Nanobody replacements against a Blautia hansenii GNAT acetyltransferase

A leucine flanked by two phenylalanines on a beta strand marked the site on this target, a GNAT family acetyltransferase from Blautia hansenii. The binder was a nanobody, numbered here sequentially and not by an antibody scheme. Binding was never measured, and every structure and outcome came from a prediction model.

Target sequence: MRLKKKDKIFYLRKLPKQDINEVLRLTVRTVEEDYFVGIEEKEQHAFLFHYSDIGKIVFITYGEALERK

Starting nanobody: QVQLVESGGGVVQTGDSLMLSCTVSGHTSSIYNMGWFRQTPRKQREFVAAISARYGNAIYGNSVKGRFTVSRDNAKNMVYLRMNSLKPEDTAVYFCAVGVNQRGVFSGAKDYNYWGQGTQVTVSS

Structure prediction before any mutation:
């Protein structure tokens, strides 16, 4: 699987101390050899991930993210 | 518990450079995200820069990209913000923040669990 600019990805945002457990919709902005950056659609915050984060906190489909919620 | 103390703020002139430091202490083994935010009295907190504690990769706010550099020293539990080419609009209280138990590097304030008290940076024309 290879990410491209403009792909949709889903960030599972779990911050237990703040009582946050949600899935954010991101659009891929940057794809580099070691990392990628997604931009969250509502607030436009940037999120930088390693490729090893795929399947753990960032997912290719909304359903995958919900399963781990 | 994690405690953060910022230092290095002050009054400088347009075009000057300044380096902020943040000492991170306490239970630091779970820290993934180390970041800098800033705030003026009339605005929400603005993202400045953040760096991964484990990977060293960084992201920058659009208004500071190319001028500011975030870095870390994990052996000393320090995070730094080198600010170059300062402008009056960089005037703000600068906050160090860390996020725990969450992988990645994030620009959203809501992803940060512990915050310092802030250090004032004033850039005169």
């Amino acid at each position: 699987m290879r990410l491209k600019k403009k792909d949709k990805i889903f960030y599972l945002r779990k911050l237990p101390k703040q009582d946050i457990n949600e899935v954010l919709r991101l659009t891929v902005r940057t794809v580099e050899e070691d990392y990628f950056v997604g931009i969250e659609e509502k607030e436009q915050h940037a999120f930088l991930f390693h490729y090893s984060d795929i399947g753990k906190i960032v997912f290719i489909t909304y359903g995958e993210a919900l399963e781990r919620k | 518990q994690v405690q953060l103390v910022e230092s290095g703020g002050g009054v400088v002139q347009t075009g000057d450079s300044l380096m902020l430091s943040c000492t991170v202490s306490g239970h630091t083994s779970s820290i993934y995200n180390m970041g800098w935010f800033r705030q003026t009295p009339r605005k929400q907190r603005e993202f400045v820069a953040a760096i991964s504690a484990r990977y060293g990769n960084a992201i920058y706010g659009n208004s500071v990209k190319g001028r500011f550099t975030v870095s870390r020293d994990n052996a000393k539990n320090m995070v730094y913000l080198r600010m170059n080419s300062l402008k009056p609009e960089d005037t703000a209280v600068y906050f160090c923040a860390v996020g725990v138990n969450q992988r990645g590097v994030f620009s959203g304030a809501k992803d940060y669990n512990y915050w310092g008290q802030g250090t004032q940076v004033t850039v005169s024309s």

That leucine was target L48. The binder's CDR3 ran alongside it, with V105 and S107 forming backbone hydrogen bonds to target L48 and A46, while CDR2 covered target Y35, L48 and H50. Each design was built on the current lead, initially the starting nanobody, and compared with it. All replacements were in the binder.

The first design was N33->S + Y55->F. N33 in CDR1 had no steady target contact, and Y55 in CDR2 lay against target H50. With both installed, the binder was predicted to be far superior and became the current lead. S33 still made no steady contact and F55 stayed on H50, while binder Q102 gained target I57. These modest changes did not explain so large a gain, and neither replacement could be credited alone.

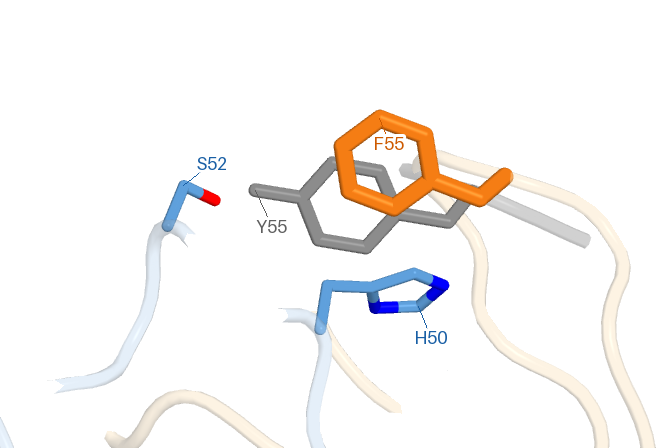
Y55->F near target H50 and S52, with the old side chain gray, the new one orange and target residues blue. Here and below, any dashes link polar atoms that lie close in one sampled model; the text counts only contacts that most of the models share.

In R54->E + Q102->D, CDR2's R54 had formed a salt bridge with target D53, and CDR3's Q102 had touched target Y11 and I57, hydrogen bonding to Y11 and the L12 backbone. Predicted binding was greatly diminished, and the model could not place the binder reliably. Glutamate may have repelled D53, or aspartate may have been too short for the glutamine's bonds.

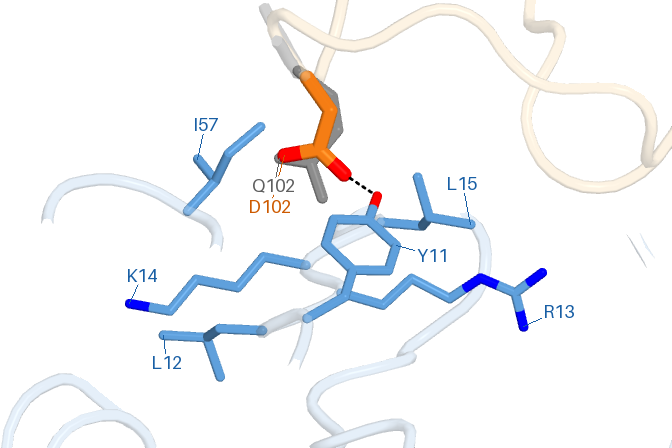
Q102->D with target Y11, L12, R13, K14, L15 and I57.

I59->V altered a CDR2 residue resting on target A46 and L48. This variant was expected to engage the target far less strongly than the current lead. No dependable binding position emerged. Valine is just one carbon smaller, so this hydrophobic patch apparently needed isoleucine's full reach.

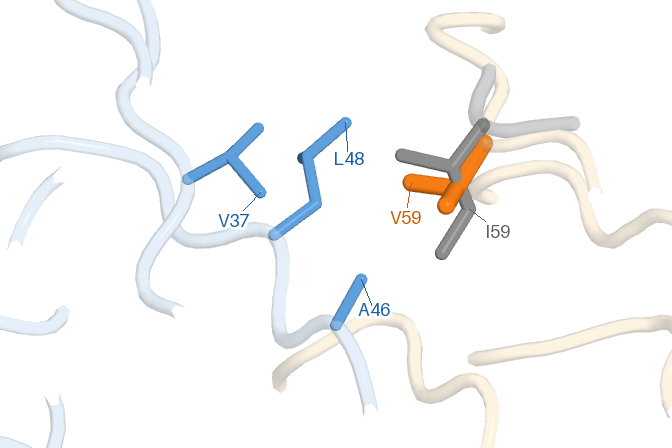
I59->V with target V37, A46 and L48.

R103->P changed a CDR3 arginine that touched target D53, K56 and I57, forming a salt bridge with D53 but sitting near the like charge of K56. The replacement gave a superior binder in the prediction and was carried forward. P103 touched only I57. Stiffening the loop, perhaps helped by relief from K56 repulsion, may have outweighed the lost salt bridge.

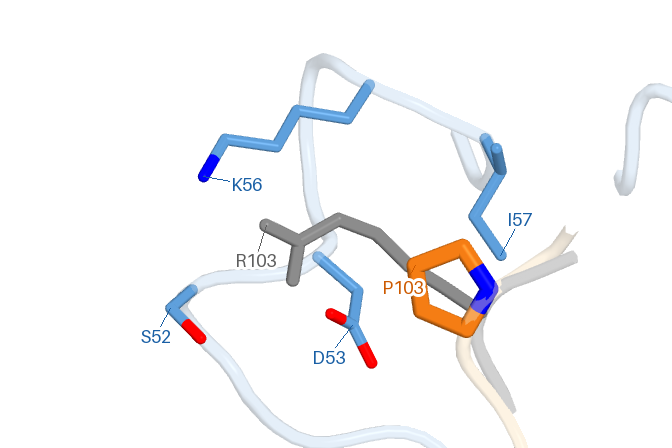
R103->P with target S52, D53, K56 and I57.

In R54->F + F106->Y, R54 had paired with target D53, and CDR3's F106 had sat against target Y11 and F47. Modelled binding was diminished. F54 found no steady contact, and Y106 kept F47 but lost Y11. The cost could have come from the missing salt bridge or from putting a hydroxyl among aromatic rings.

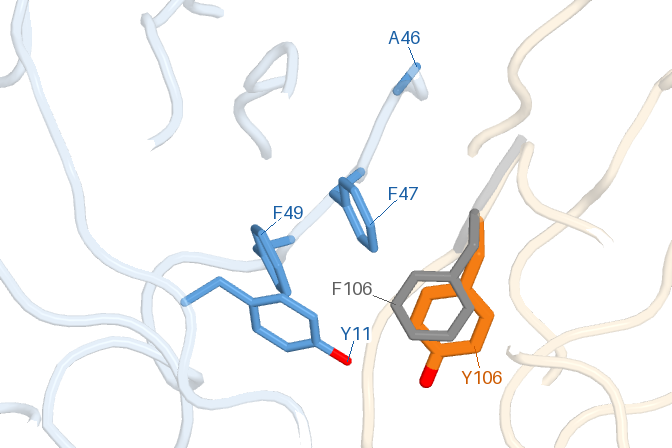
F106->Y with target Y11, A46, F47 and F49.

S52->H + F55->Y involved CDR2's S52, which had no steady target contact, and F55, which lay on target H50. The variant was predicted to bind more strongly and became the current lead. H52 grazed target L48 and H50, the restored Y55 stayed on H50, and binder N101 gained target L15. Histidine may have filled spare room, though its effect was not isolated. The R54 salt bridge and F106's contact with Y11 both disappeared, so neither seemed essential.

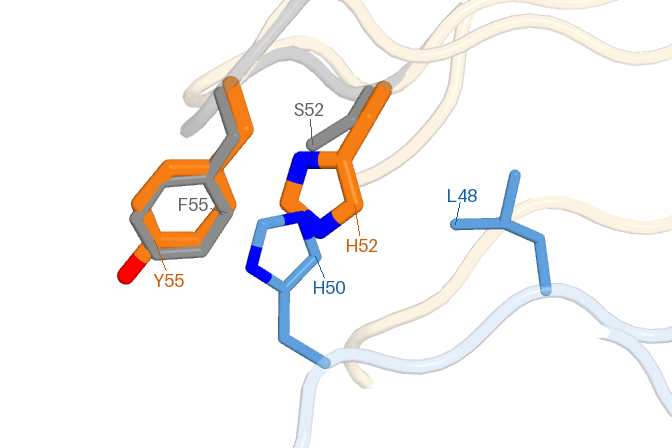
S52->H + F55->Y with target L48 and H50.

D111->E lengthened the CDR3 acid that formed a salt bridge with target R13. The computed result was a roughly equivalent binder, and D111 stayed. E111 kept the bridge and added packing and a hydrogen bond with target Y11, while binder I59 and Q102 lost contacts. Either acid seemed able to satisfy R13.

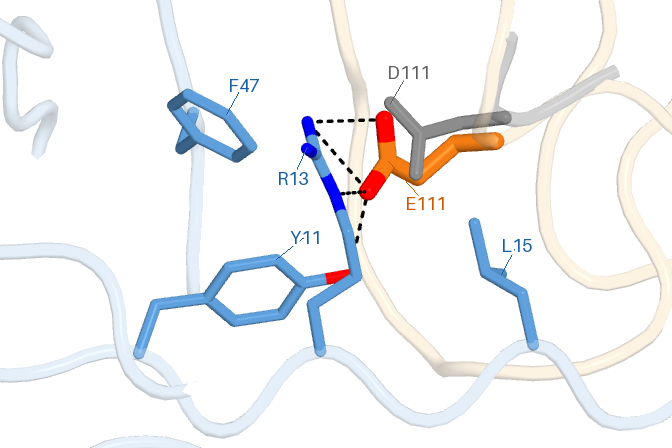
D111->E with target Y11, R13, L15 and F47.

N57->M + A58->Q fell in CDR2, where N57 had touched target Y35 and L48 and hydrogen bonded to H50, and A58 had only brushed L48. Predicted binding fell sharply. M57 touched the same residues without the hydrogen bond, Q58 stayed peripheral, and binder I59 lost target A46. Losing the amide's bond was a plausible cause, though the replacements were not separated.

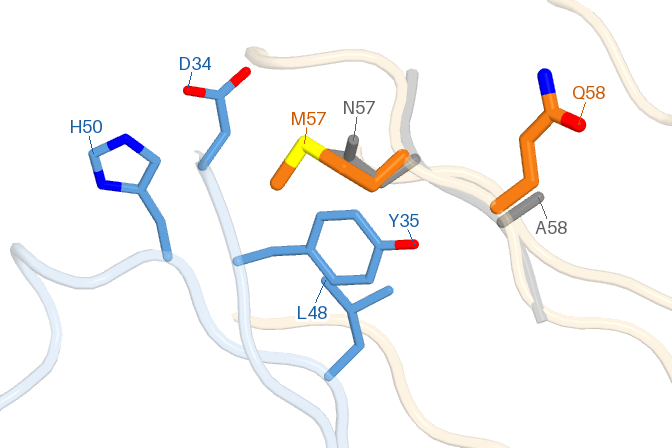
N57->M + A58->Q with target D34, Y35, L48 and H50.

In Y55->L + G108->L, Y55 had rested on target H50, and CDR3's G108 had lightly touched target H45. The variant was expected to bind much less strongly than the current lead. L55 still met H50 and L108 pressed against H45 and F47, but binder K110 lost target L15. Position 55 may have needed a ring, or bulk at 108 may have displaced the loop.

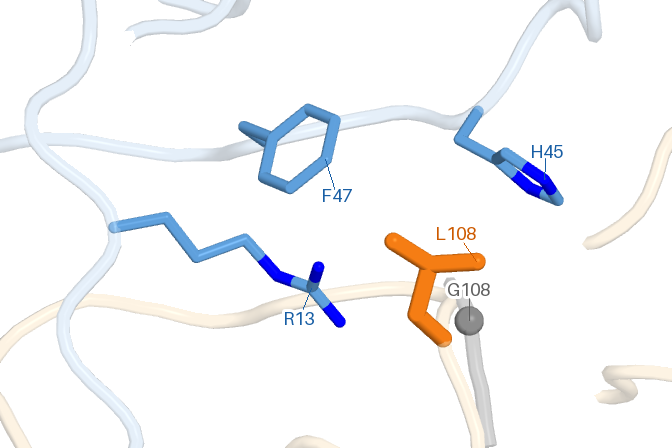
G108->L with target R13, H45 and F47.

Y55->N + G104->T changed the same tyrosine on target H50 and a CDR3 glycine that skimmed target L48 and F49. Together they made a far inferior binder in the model. N55 hydrogen bonded to H50, and T104 reached target Y11, F49, I57 and the L48 backbone. However, binder V105 lost its packing with L48, and Q102 lost I57. Threonine probably crowded its neighbors, although the missing ring at 55 was again a suspect.

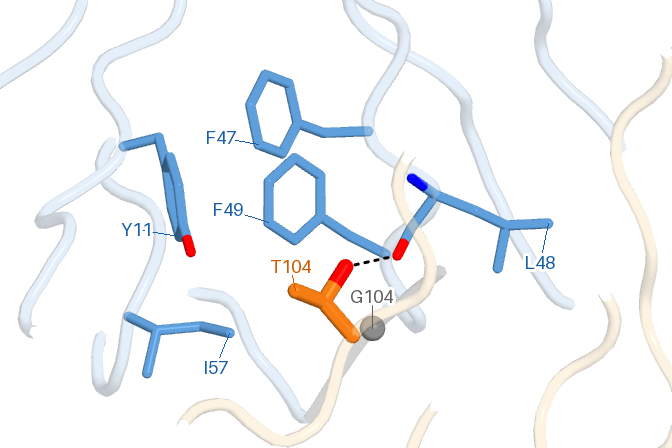
G104->T with target Y11, F47, L48, F49 and I57.

D111->L put a hydrophobic side chain in place of the acid paired with target R13. Computed binding was greatly diminished. L111 lay against target R13, L15 and F47, but the salt bridge was gone. Since glutamate had been tolerated, the negative charge was probably what mattered.

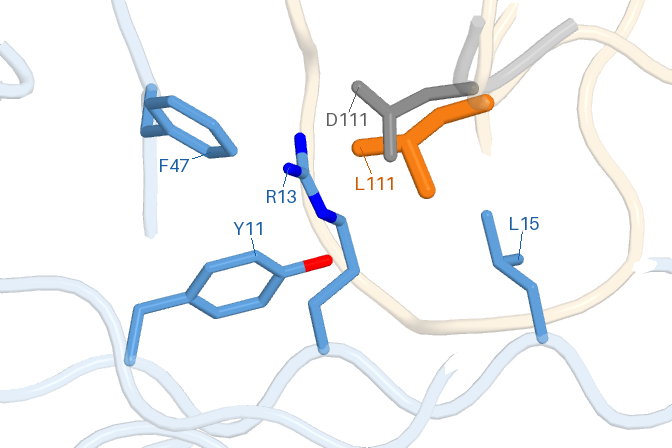
D111->L with target Y11, R13, L15 and F47.

S107->N + Y114->H were both in CDR3. S107 had touched target A46, bonding to its backbone through both main chain and side chain, while Y114 had only grazed target K17. The variant was predicted to bind far less strongly, and it had no reliable placement on the target. Asparagine may have fitted poorly so close to the strand, though H114 could have contributed.

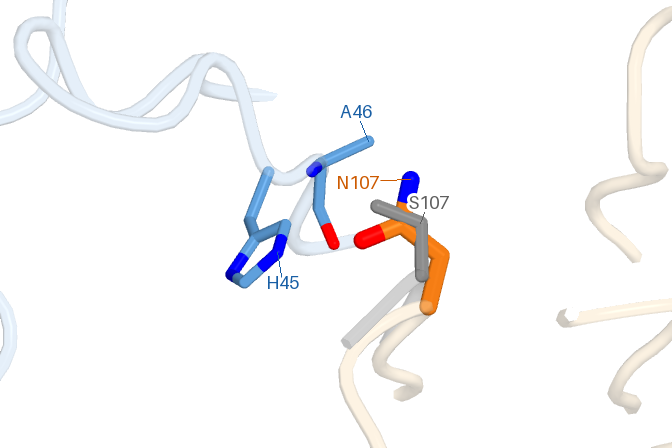
S107->N with target H45 and A46.

N101->D changed a CDR3 residue lying against target L15. With it installed, the binder was predicted to be superior and became the current lead. D101 touched both L15 and P16, and binder Q102 traded a hydrogen bond to the target K14 backbone for one to Y11. A negative charge may have suited this basic stretch of the target, although no new salt bridge appeared.

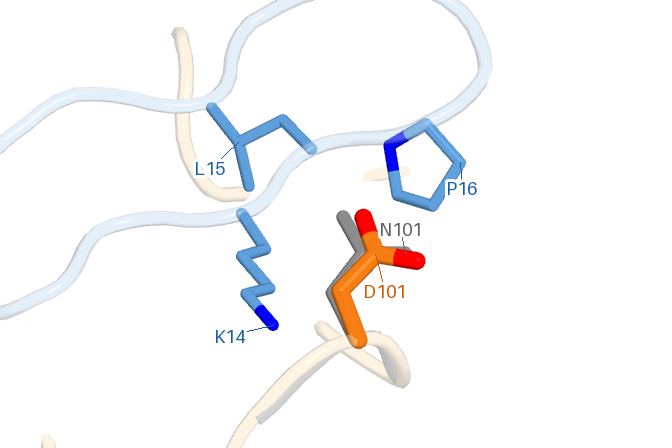
N101->D with target K14, L15 and P16.

In P103->L + V105->I, P103 had touched target I57, and V105 had lain on target L48 with their backbones hydrogen bonded. Modelled binding dropped steeply. L103 reached D53, K56 and I57, and I105 kept valine's contacts, but binder Q102 lost target K14 and I57, and F106 lost F49. Giving up proline's rigidity or adding bulk at 105 may have shifted the loop.

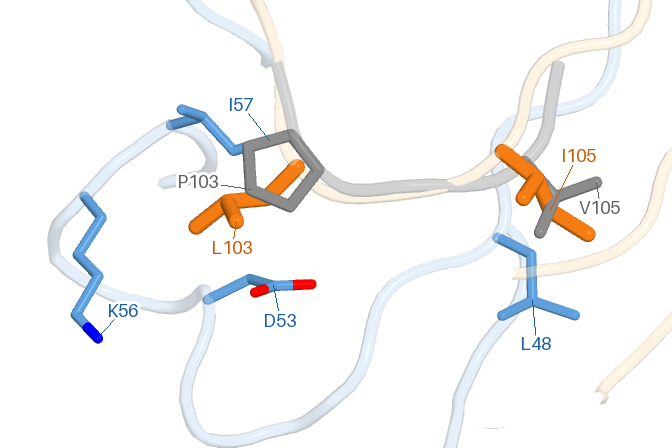
P103->L + V105->I with target L48, D53, K56 and I57.

G104->Y + F106->Y replaced the glycine skimming target L48 and F49 and the phenylalanine set against F47 and F49. This variant was expected to engage the target far more weakly than the current lead. Y104 hydrogen bonded to target Y11 and touched Y11, F47 and F49, while Y106 kept only F47. Binder Q102 lost its hold on Y11 and the L12 backbone. As with threonine, a side chain at 104 seemed to take its neighbors' space, though Y106 may have shared the blame.

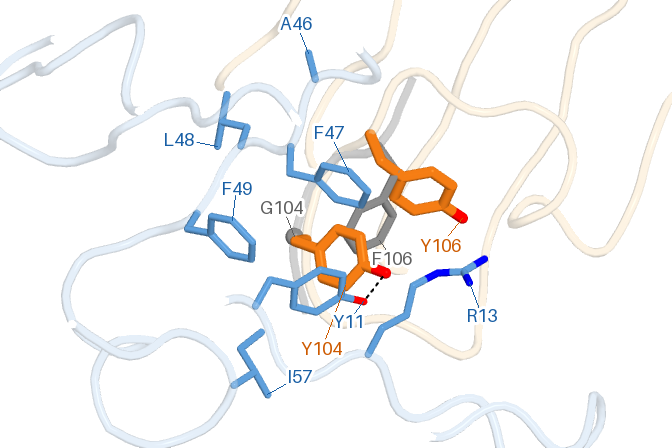
G104->Y + F106->Y with target Y11, R13, A46, F47, L48, F49 and I57.

S107->A removed the hydroxyl from the serine bonded to target A46. The prediction was for a far inferior binder. A107 kept the main-chain hydrogen bond and touched target H45 and A46, but the side-chain bond was lost. That hydroxyl probably anchored CDR3 to the strand, which would also fit the asparagine result.

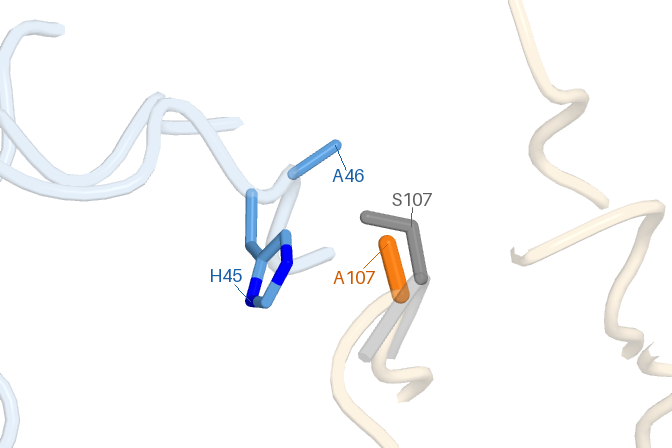
S107->A with target H45 and A46.

The best design overall carried N33->S + S52->H + N101->D + R103->P, with tyrosine back at 55. It was predicted to bind far better than the starting nanobody, with a confidently modelled interface.

Final nanobody: QVQLVESGGGVVQTGDSLMLSCTVSGHTSSIYSMGWFRQTPRKQREFVAAIHARYGNAIYGNSVKGRFTVSRDNAKNMVYLRMNSLKPEDTAVYFCAVGVDQPGVFSGAKDYNYWGQGTQVTVSS

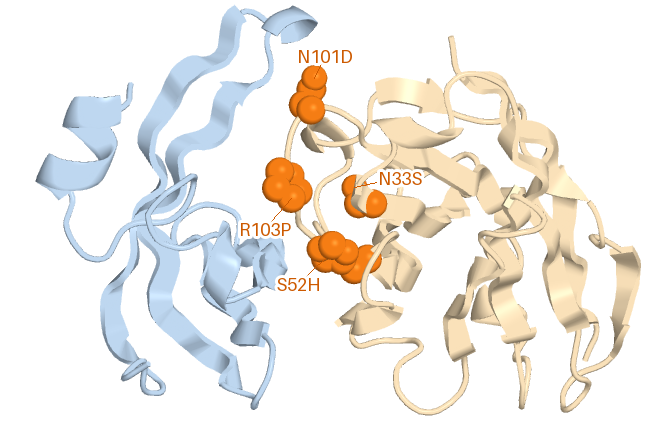
The final complex, with the target pale blue, the binder pale orange and side chains differing from the start as orange spheres.

The predictions favored a CDR3 fitted closely to the target strand from A46 to F49, with V105 pairing with L48, F106 against F47 and F49, and S107's hydroxyl on the A46 backbone. They also favored an acid at binder position 111 for target R13, aspartate at 101 beside L15 and P16, and proline at 103 against I57, with Q102 reaching Y11 and the L12 backbone. In CDR2, the preferred arrangement was I59 on target A46 and L48, with N57 and an aromatic residue at 55 meeting H50.

The clearest things to avoid were shortening I59, removing the S107 hydroxyl and making position 111 hydrophobic, since each alone caused a large predicted loss. Filling the glycines at 104 and 108 or putting tyrosine at 106 also looked unfavorable, although that evidence came only from paired replacements. Extra contacts from bulkier side chains repeatedly came at the expense of existing ones, without improving predicted binding.